Designing a nanobody against RQC P-site tRNA stabilizing factor

How does a binder grip a surface that mixes greasy side chains with long, positively charged ones? That is the problem posed by this site on RQC P-site tRNA stabilizing factor from Clostridia, where hydrophobic groups need covering and any polar group buried in the process needs a partner. All structures and binding changes here are computed, and none is confirmed by measurement.

Target sequence: MRIDKYLKVSRLIKRRTLANEACEQGRVKINGKTAKPSSEVNVGDIIEIQFGNSLTKVEVTSVAEHVTKAGSKEMYIIK

Starting nanobody (VHH): QVQLVETGGGLVQAGGSLRLSCAASGNFVEILYMGWYRQAPGKQRELVAAIISDSAEQYADSVQGRFTISRDNAKNAVYLQMNSLTPEDTAVYFCNAVVVLAENPTKWYDYWGQGTQVTVSS

Backbone model:
């Protein structure tokens, strides 16, 4: 699954255009490497998102394409 | 322009509880992140708790299990319930938000409240 879609489906960044822009601005890393919007996300990956001065780190536990709001919280573990 | 208004700080005895509130107002179209930071005298500002979008909750290790963050999307507000307070929790608590503004929908803007004092006496 593309990282920009993963961020939307997981509701970490609910708008795909904003998730895409976050990657283009270098705010998102997968396993320590800056992600492109098209970078692939797999179960077990570590995603880092820079929200201004705050860093959020998650471990990917699921890459489902169609989830409920409640199900989106089961797609990652906050590290 | 965006304004963050904090309320709920004050003086409390050790073991007590406080609830902080932060309401966001202004010309934002989306809040990507809201959270609480604190700064004690002579220390660096540190994360206390945050809510990412309307989903994930993040806590500092020192407050895990004692503090609970929540968000009311209809009011654009975030709350911090602080239980089992100790003198080590004494600090100025700052509300932080990362938002998107209508006039620049691809840029992330970082806003801070003025802070509210929390003092825990032994």
């Amino acid at each position: 699954m593309r990282i920009d879609k993963y961020l939307k489906v997981s509701r970490l960044i609910k708008r795909r255009t904003l998730a895409n822009e976050a990657c283009e601005q270098g705010r998102v890393k997968i396993n320590g490497k800056t992600a492109k919007p098209s970078s692939e996300v797999n179960v077990g990956d570590i995603i880092e998102i820079q929200f201004g001065n705050s860093l959020t780190k998650v471990e990917v536990t699921s890459v489902a394409e169609h989830v409920t709001k409640a199900g989106s919280k089961e797609m990652y573990i906050i590290k | 322009q965006v304004q963050l208004v904090e309320t709920g700080g004050g003086l409390v005895q050790a073991g007590g509880s406080l609830r902080l509130s932060c309401a966001a107002s202004g010309n934002f179209v989306e809040i990507l992140y809201m959270g609480w930071y604190r700064q004690a005298p002579g220390k660096q500002r540190e994360l206390v708790a945050a809510i990412i979008s309307d989903s994930a909750e993040q806590y500092a290790d020192s407050v895990q299990g004692r503090f609970t963050i929540s968000r009311d999307n209809a009011k654009n507000a975030v709350y911090l319930q602080m239980n089992s307070l100790t003198p080590e929790d004494t600090a100025v608590y700052f509300c932080n938000a990362v938002v998107v503004l209508a006039e620049n929908p691809t840029k992330w803007y970082d806003y801070w409240g003025q802070g509210t004092q929390v003092t825990v006496s032994s």

Numbering runs sequentially along each chain, not by an antibody scheme. Mutations are always in the binder, and target residues are labelled as such. Each mutant is built on and compared with the running best, initially the starting nanobody.

1. I52 in CDR2 rests against target L12, F51 and T56, while D110 in CDR3 grazes target G52 and N53. Does I52V/D110A disrupt association? Prediction: No, association is about the same, and the running best stays. Valine keeps isoleucine's partners, and alanine gives up only marginal contact, which probably explains the tolerance.

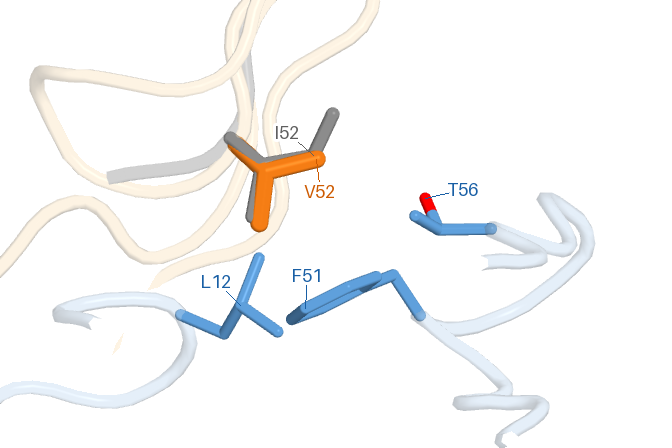
I52V beside target L12, F51 and T56, with the old side chain gray, the new one orange and target residues blue. Throughout, dashed lines are the polar contacts of just the one model drawn; the discussion ignores those that don't recur across predictions.

2. In CDR2, E57 brushes target I78; in CDR3, V98 leans on target F51. Does E57P/V98I hurt binding? Prediction: Yes, it hurts. Both replacements keep those partners, but binder S53 and Q58 lose hydrogen bonds to the target backbone. Proline's rigidity or isoleucine's extra bulk may shift CDR2.

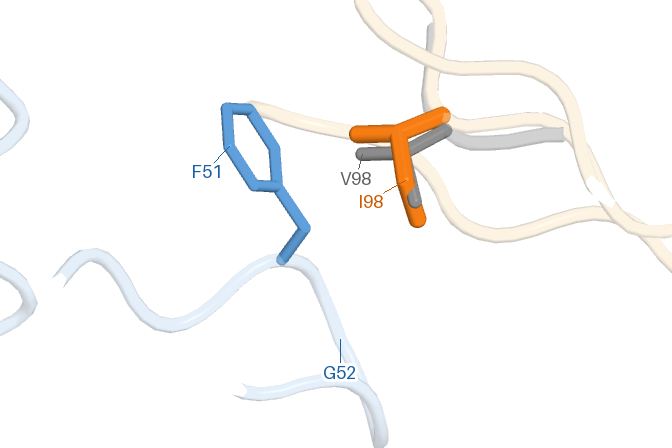
V98I with target F51 and G52.

3. Within CDR2, A56 sits against target Y76 and I78, and Q58 touches target I78 and hydrogen-bonds to target T56 and the L55 backbone. Would A56F/Q58N hurt how the binder sticks? Prediction: Yes, it should hurt. Phenylalanine adds contact with target L12, T56 and V58, but the shorter asparagine loses glutamine's hydrogen bonds, and CDR2 loosens from target R11. The added hydrophobic contact apparently cannot compensate.

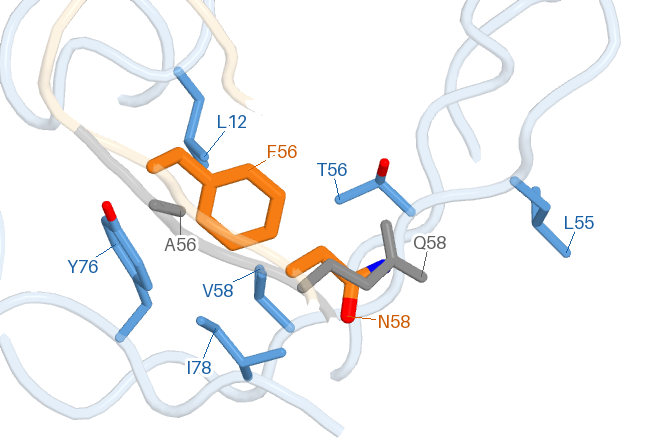
A56F/Q58N among target L12, L55, T56, V58, Y76 and I78.

4. S53 in CDR2 hydrogen-bonds to the backbone of target R11, and A56 meets target Y76 and I78. How does S53T/A56D stack up against the running best? Prediction: Far behind it. The model cannot place this mutant reliably, so contacts offer no explanation. A charge against hydrophobic residues could be costly, as could threonine's branching.

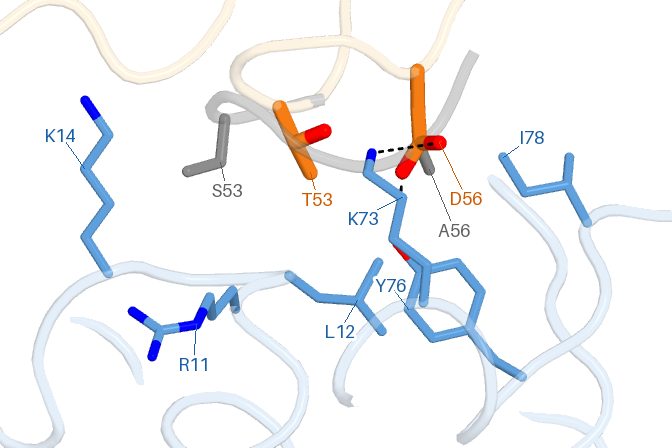
S53T/A56D with target R11, L12, K14, K73, Y76 and I78.

5. Should I expect S53K, which replaces the serine bonded to target R11, to leave binding intact or change it? Prediction: Change it, for the worse. The lysine lands near target K14, and neighboring binder D54 loses its salt bridge to target R11. Repulsion in this positive patch is a likely cause.

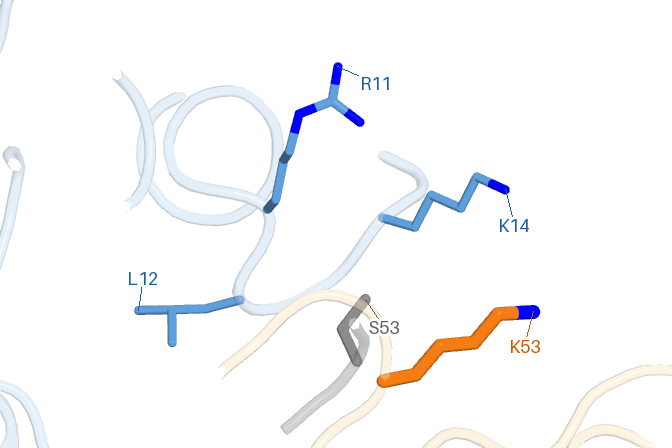
S53K near target R11, L12 and K14.

6. Y33 in CDR1 lies against target F51 and S54, hydrogen-bonding to the latter. Would Y33D make a stronger or weaker binder? Prediction: Weaker. Aspartate keeps that bond and still touches target F51, but packing against target S54 goes, as does the bond to it from binder framework residue Y37. A small, charged group probably substitutes poorly for the ring.

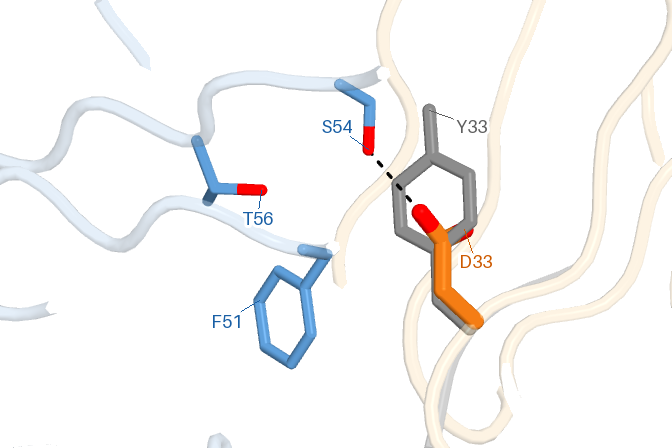
Y33D with target F51, S54 and T56.

7. In CDR3, P105 skims target L18 and D110 skims target G52 and N53. Does P105L/D110E disrupt association? Prediction: No, it promotes association and becomes the running best. Leucine remains peripheral, while the longer glutamate settles against both loop residues and hydrogen-bonds to the backbone and side chain of target N53. Neither mutation is tried alone, so those bonds may not be the cause.

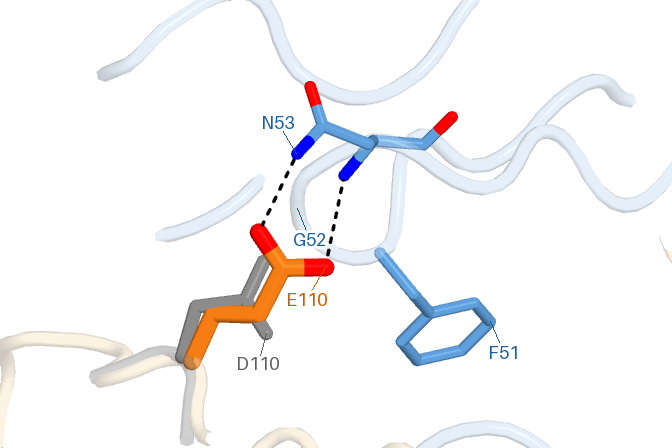
D110E beside target F51, G52 and N53.

8. In CDR2, S53 bonds to target R11 and S55 touches target K73; in CDR3, T106 touches target E21. Does S53G/S55D/T106K hurt binding? Prediction: No, it helps, and all three mutations carry forward. D55 takes over from binder D54 in pairing with target K69, and K106 adds a backbone hydrogen bond to target Q25. Glycine makes little contact but may let D54 approach target R11, with which it now bonds backbone to backbone. The individual contributions remain unresolved.

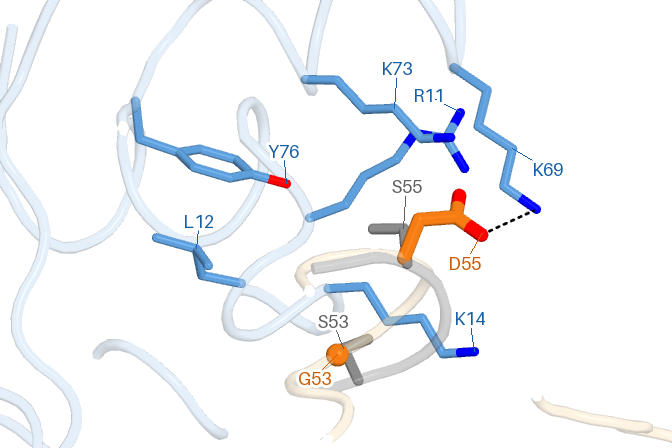
S55D and S53G with target R11, L12, K14, K69, K73 and Y76.

9. Binder G53 only grazes target R11 and L12. Would G53N hurt how the binder sticks? Prediction: Yes, it should hurt. Asparagine hydrogen-bonds to both backbones and touches target K14, but binder D54 loses its backbone bond and close fit with target R11. The added side chain seems to displace a more useful arrangement.

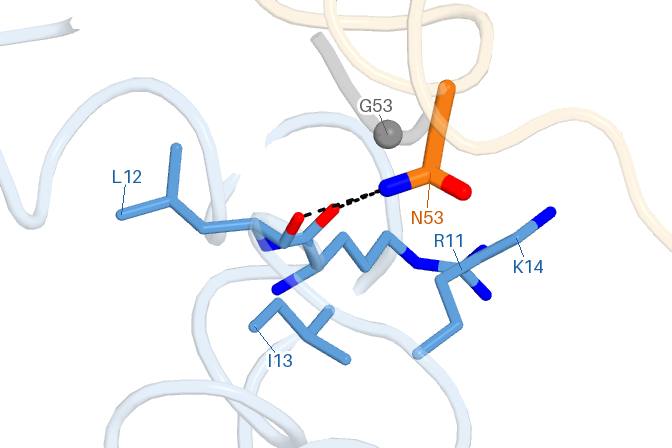
G53N alongside target R11, L12, I13 and K14.

10. W108 in CDR3 nestles among target I13, A22, R27, I49 and F51; E110 bonds to target N53, and E57 brushes target I78. How does E57D/W108L/E110L compare with the running best? Prediction: Far behind it. L108 retains only target R27, L110 loses the hydrogen bonds, and D57 stays marginal. Emptying tryptophan's largely hydrophobic pocket is the likeliest cause, though it is not isolated.

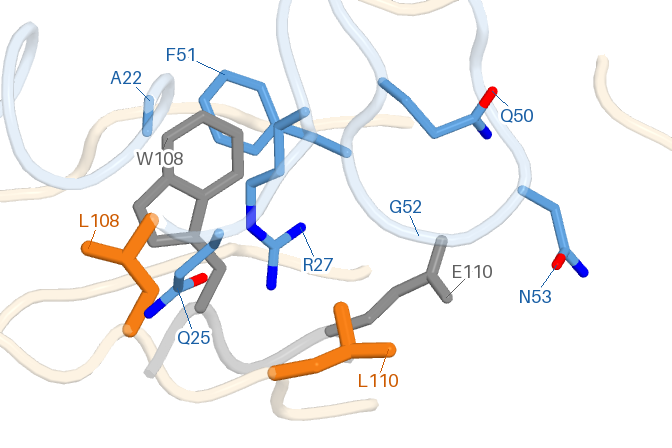
W108L and E110L with target A22, Q25, R27, F51, G52 and N53.

11. L32 in CDR1 presses on target F51, and L105 skims target L18. Should I expect L32W/L105I to leave binding intact or change it? Prediction: Change it, for the worse. I105 stays peripheral, while tryptophan reaches target I13 and I49 and bonds to the target L12 backbone. Binder Y33 and I52 both lose target F51, suggesting that the large ring crowds them out.

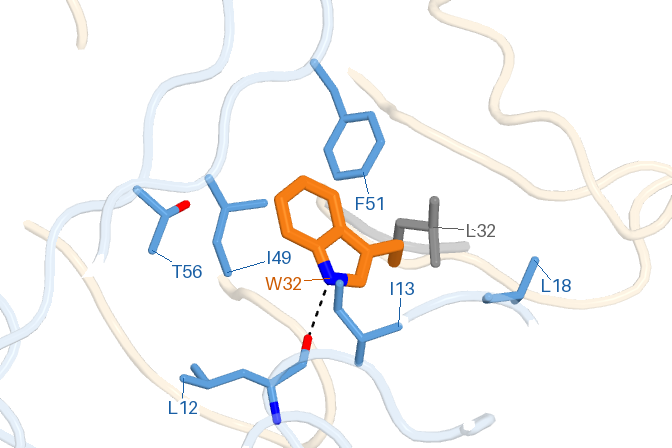
L32W among target L12, I13, L18, I49, F51 and T56.

12. Q58 hydrogen-bonds to target L55 and T56, and V98 leans on target F51. Would Q58L/V98N make a stronger or weaker binder? Prediction: Much weaker. Leucine touches target I78 but cannot make glutamine's bonds. Asparagine bonds to the backbone of target F51 and G52, yet puts a polar group against the aromatic ring. Either mismatch could be responsible.

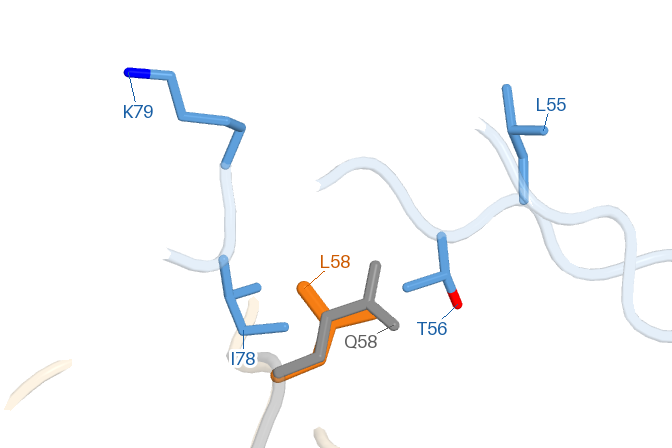
Q58L with target L55, T56, I78 and K79.

13. D55 forms a salt bridge with target K69 and touches target K73, while E110 bonds to target N53. Does D55S/E110D disrupt association? Prediction: No, association is essentially unaffected, and the running best stays. Both restored starting residues make only glancing contact, so the lost salt bridge and hydrogen bonds may be worth little, perhaps because water competes for them.

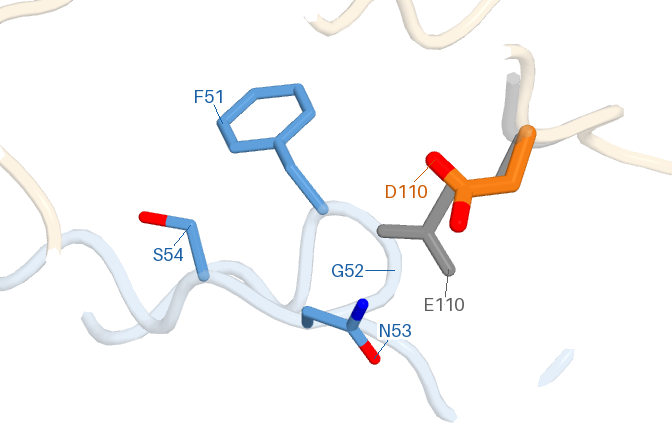
E110D near target F51, G52, N53 and S54.

14. Does L32W alone, replacing the leucine against target F51, hurt binding? Prediction: Yes, it hurts badly. Tryptophan again reaches target L12, I13 and I49, and binder Y33 and I52 again lose target F51. Here the damage traces to one mutation, probably through crowding. The contacts do not clearly explain why mutant 11 suffers less.

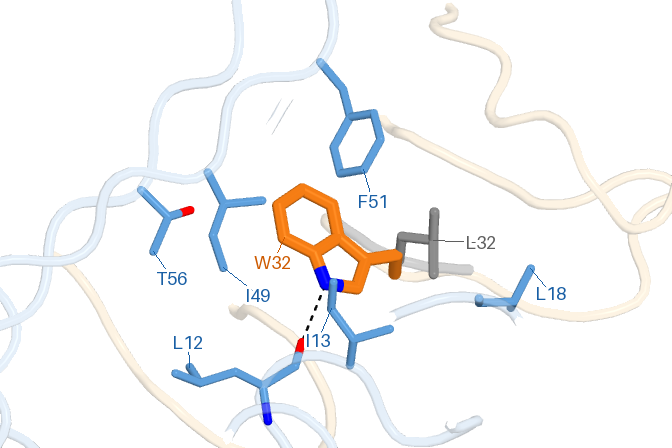
L32W with target L12, I13, I49 and F51.

15. L32 touches target F51, I52 touches target F51 and T56, and L105 grazes target L18. Would L32G/I52L/L105K hurt how the binder sticks? Prediction: Yes, it should hurt. Glycine has no lasting contact, L52 spreads to target L12 and I49, and K105 remains marginal. The new leucine may only partly make up for the missing one.

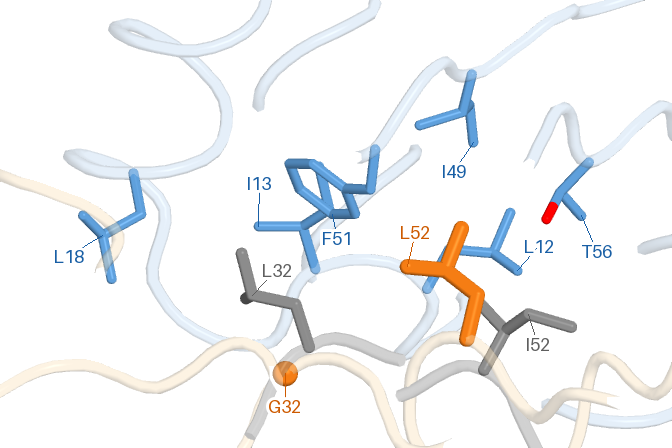
I52L and L32G amid target L12, I13, L18, I49, F51 and T56.

16. L32, Y33 and I52 all touch target F51, with Y33 also meeting target S54 and I52 target T56. How does L32G/Y33H/I52T stack up against the running best? Prediction: Far behind it. H33 and T52 add hydrogen bonds to target S54 and T56 respectively, while glycine hardly reaches target F51. These bonds seem a poor trade for hydrophobic cover around that ring.

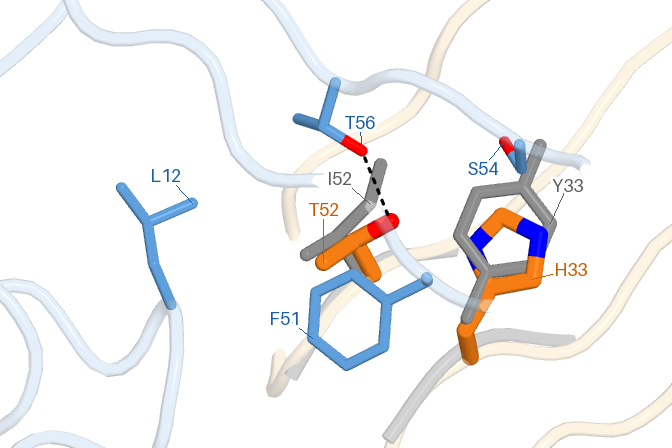
I52T and Y33H with target L12, F51, S54 and T56.

17. Y33 lies against target F51 and S54, but makes no hydrogen bond to them in the running best. Should I expect Y33F to leave binding intact or change it? Prediction: Change it, for the better, giving a new running best. Phenylalanine keeps both contacts, and binder Y37 gains a bond to the target S54 backbone. Dropping the hydroxyl plausibly avoids burying an unpartnered polar group.

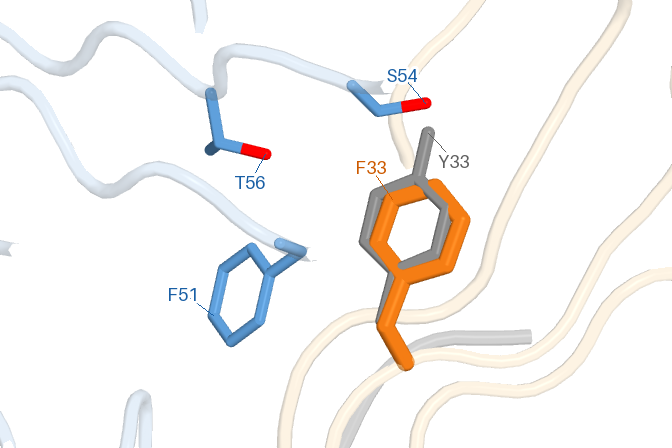
Y33F beside target F51, S54 and T56.

18. V29 in CDR1 hydrogen-bonds through its backbone to target R15, and E110 bonds to target N53. Would V29I/E110T make a stronger or weaker binder? Prediction: Stronger, and both mutations are kept. Isoleucine preserves the backbone bond, threonine merely skims target G52, and binder K106 gains a backbone bond to target R27. These contacts do not clearly explain the gain, but again suggest that the bonds to target N53 are dispensable.

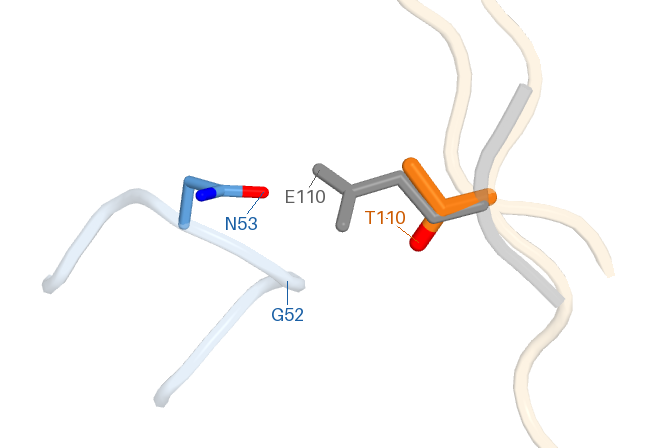
E110T near target G52 and N53.

The best design overall is mutant 18, which carries V29I/Y33F/S53G/S55D/P105L/T106K/D110T relative to the start. It is predicted to bind far better than the starting nanobody, with a confidently modelled interface.

Final sequence: QVQLVETGGGLVQAGGSLRLSCAASGNFIEILFMGWYRQAPGKQRELVAAIIGDDAEQYADSVQGRFTISRDNAKNAVYLQMNSLTPEDTAVYFCNAVVVLAENLKKWYTYWGQGTQVTVSS

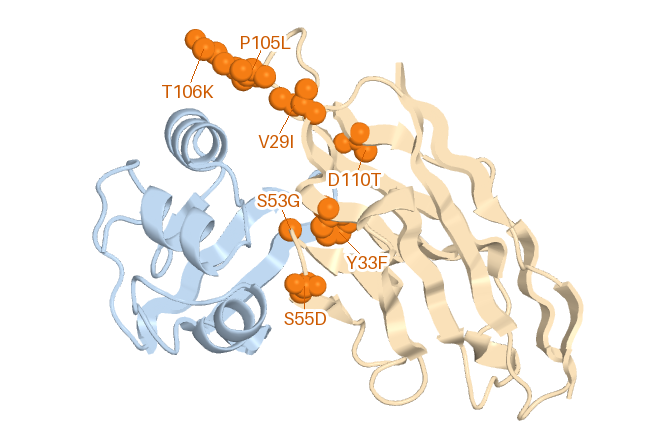
The whole final complex, with the target pale blue, the binder pale orange and side chains that differ from the start as orange spheres.

What does this target want from a binder? The predictions favor a snug hydrophobic collar around target F51, made of binder L32, F33, I52, V98 and W108. Position 32 suits a medium-sized side chain, 33 a ring without a hydroxyl, and 108 apparently a large aromatic that also reaches target I13, A22 and I49.

Around this core, the favored design keeps acidic E30 and D54 facing target R15, R11 and K14, tiny G53 leaving room for D54, and small A56 against target Y76 and I78. Binder Q58 supplies an amide long enough to bond with target L55 and T56, and Y37 bonds to target S54. Positions 55 and 110 appear more forgiving.

The predictions argue against lysine or asparagine at 53, tryptophan at 32 and aspartate at 33. Less certainly, because the mutations come in groups, they disfavor stripping away hydrophobic cover or losing the bonds of Q58. A new contact seems to offer little when it displaces a neighbor that already fits.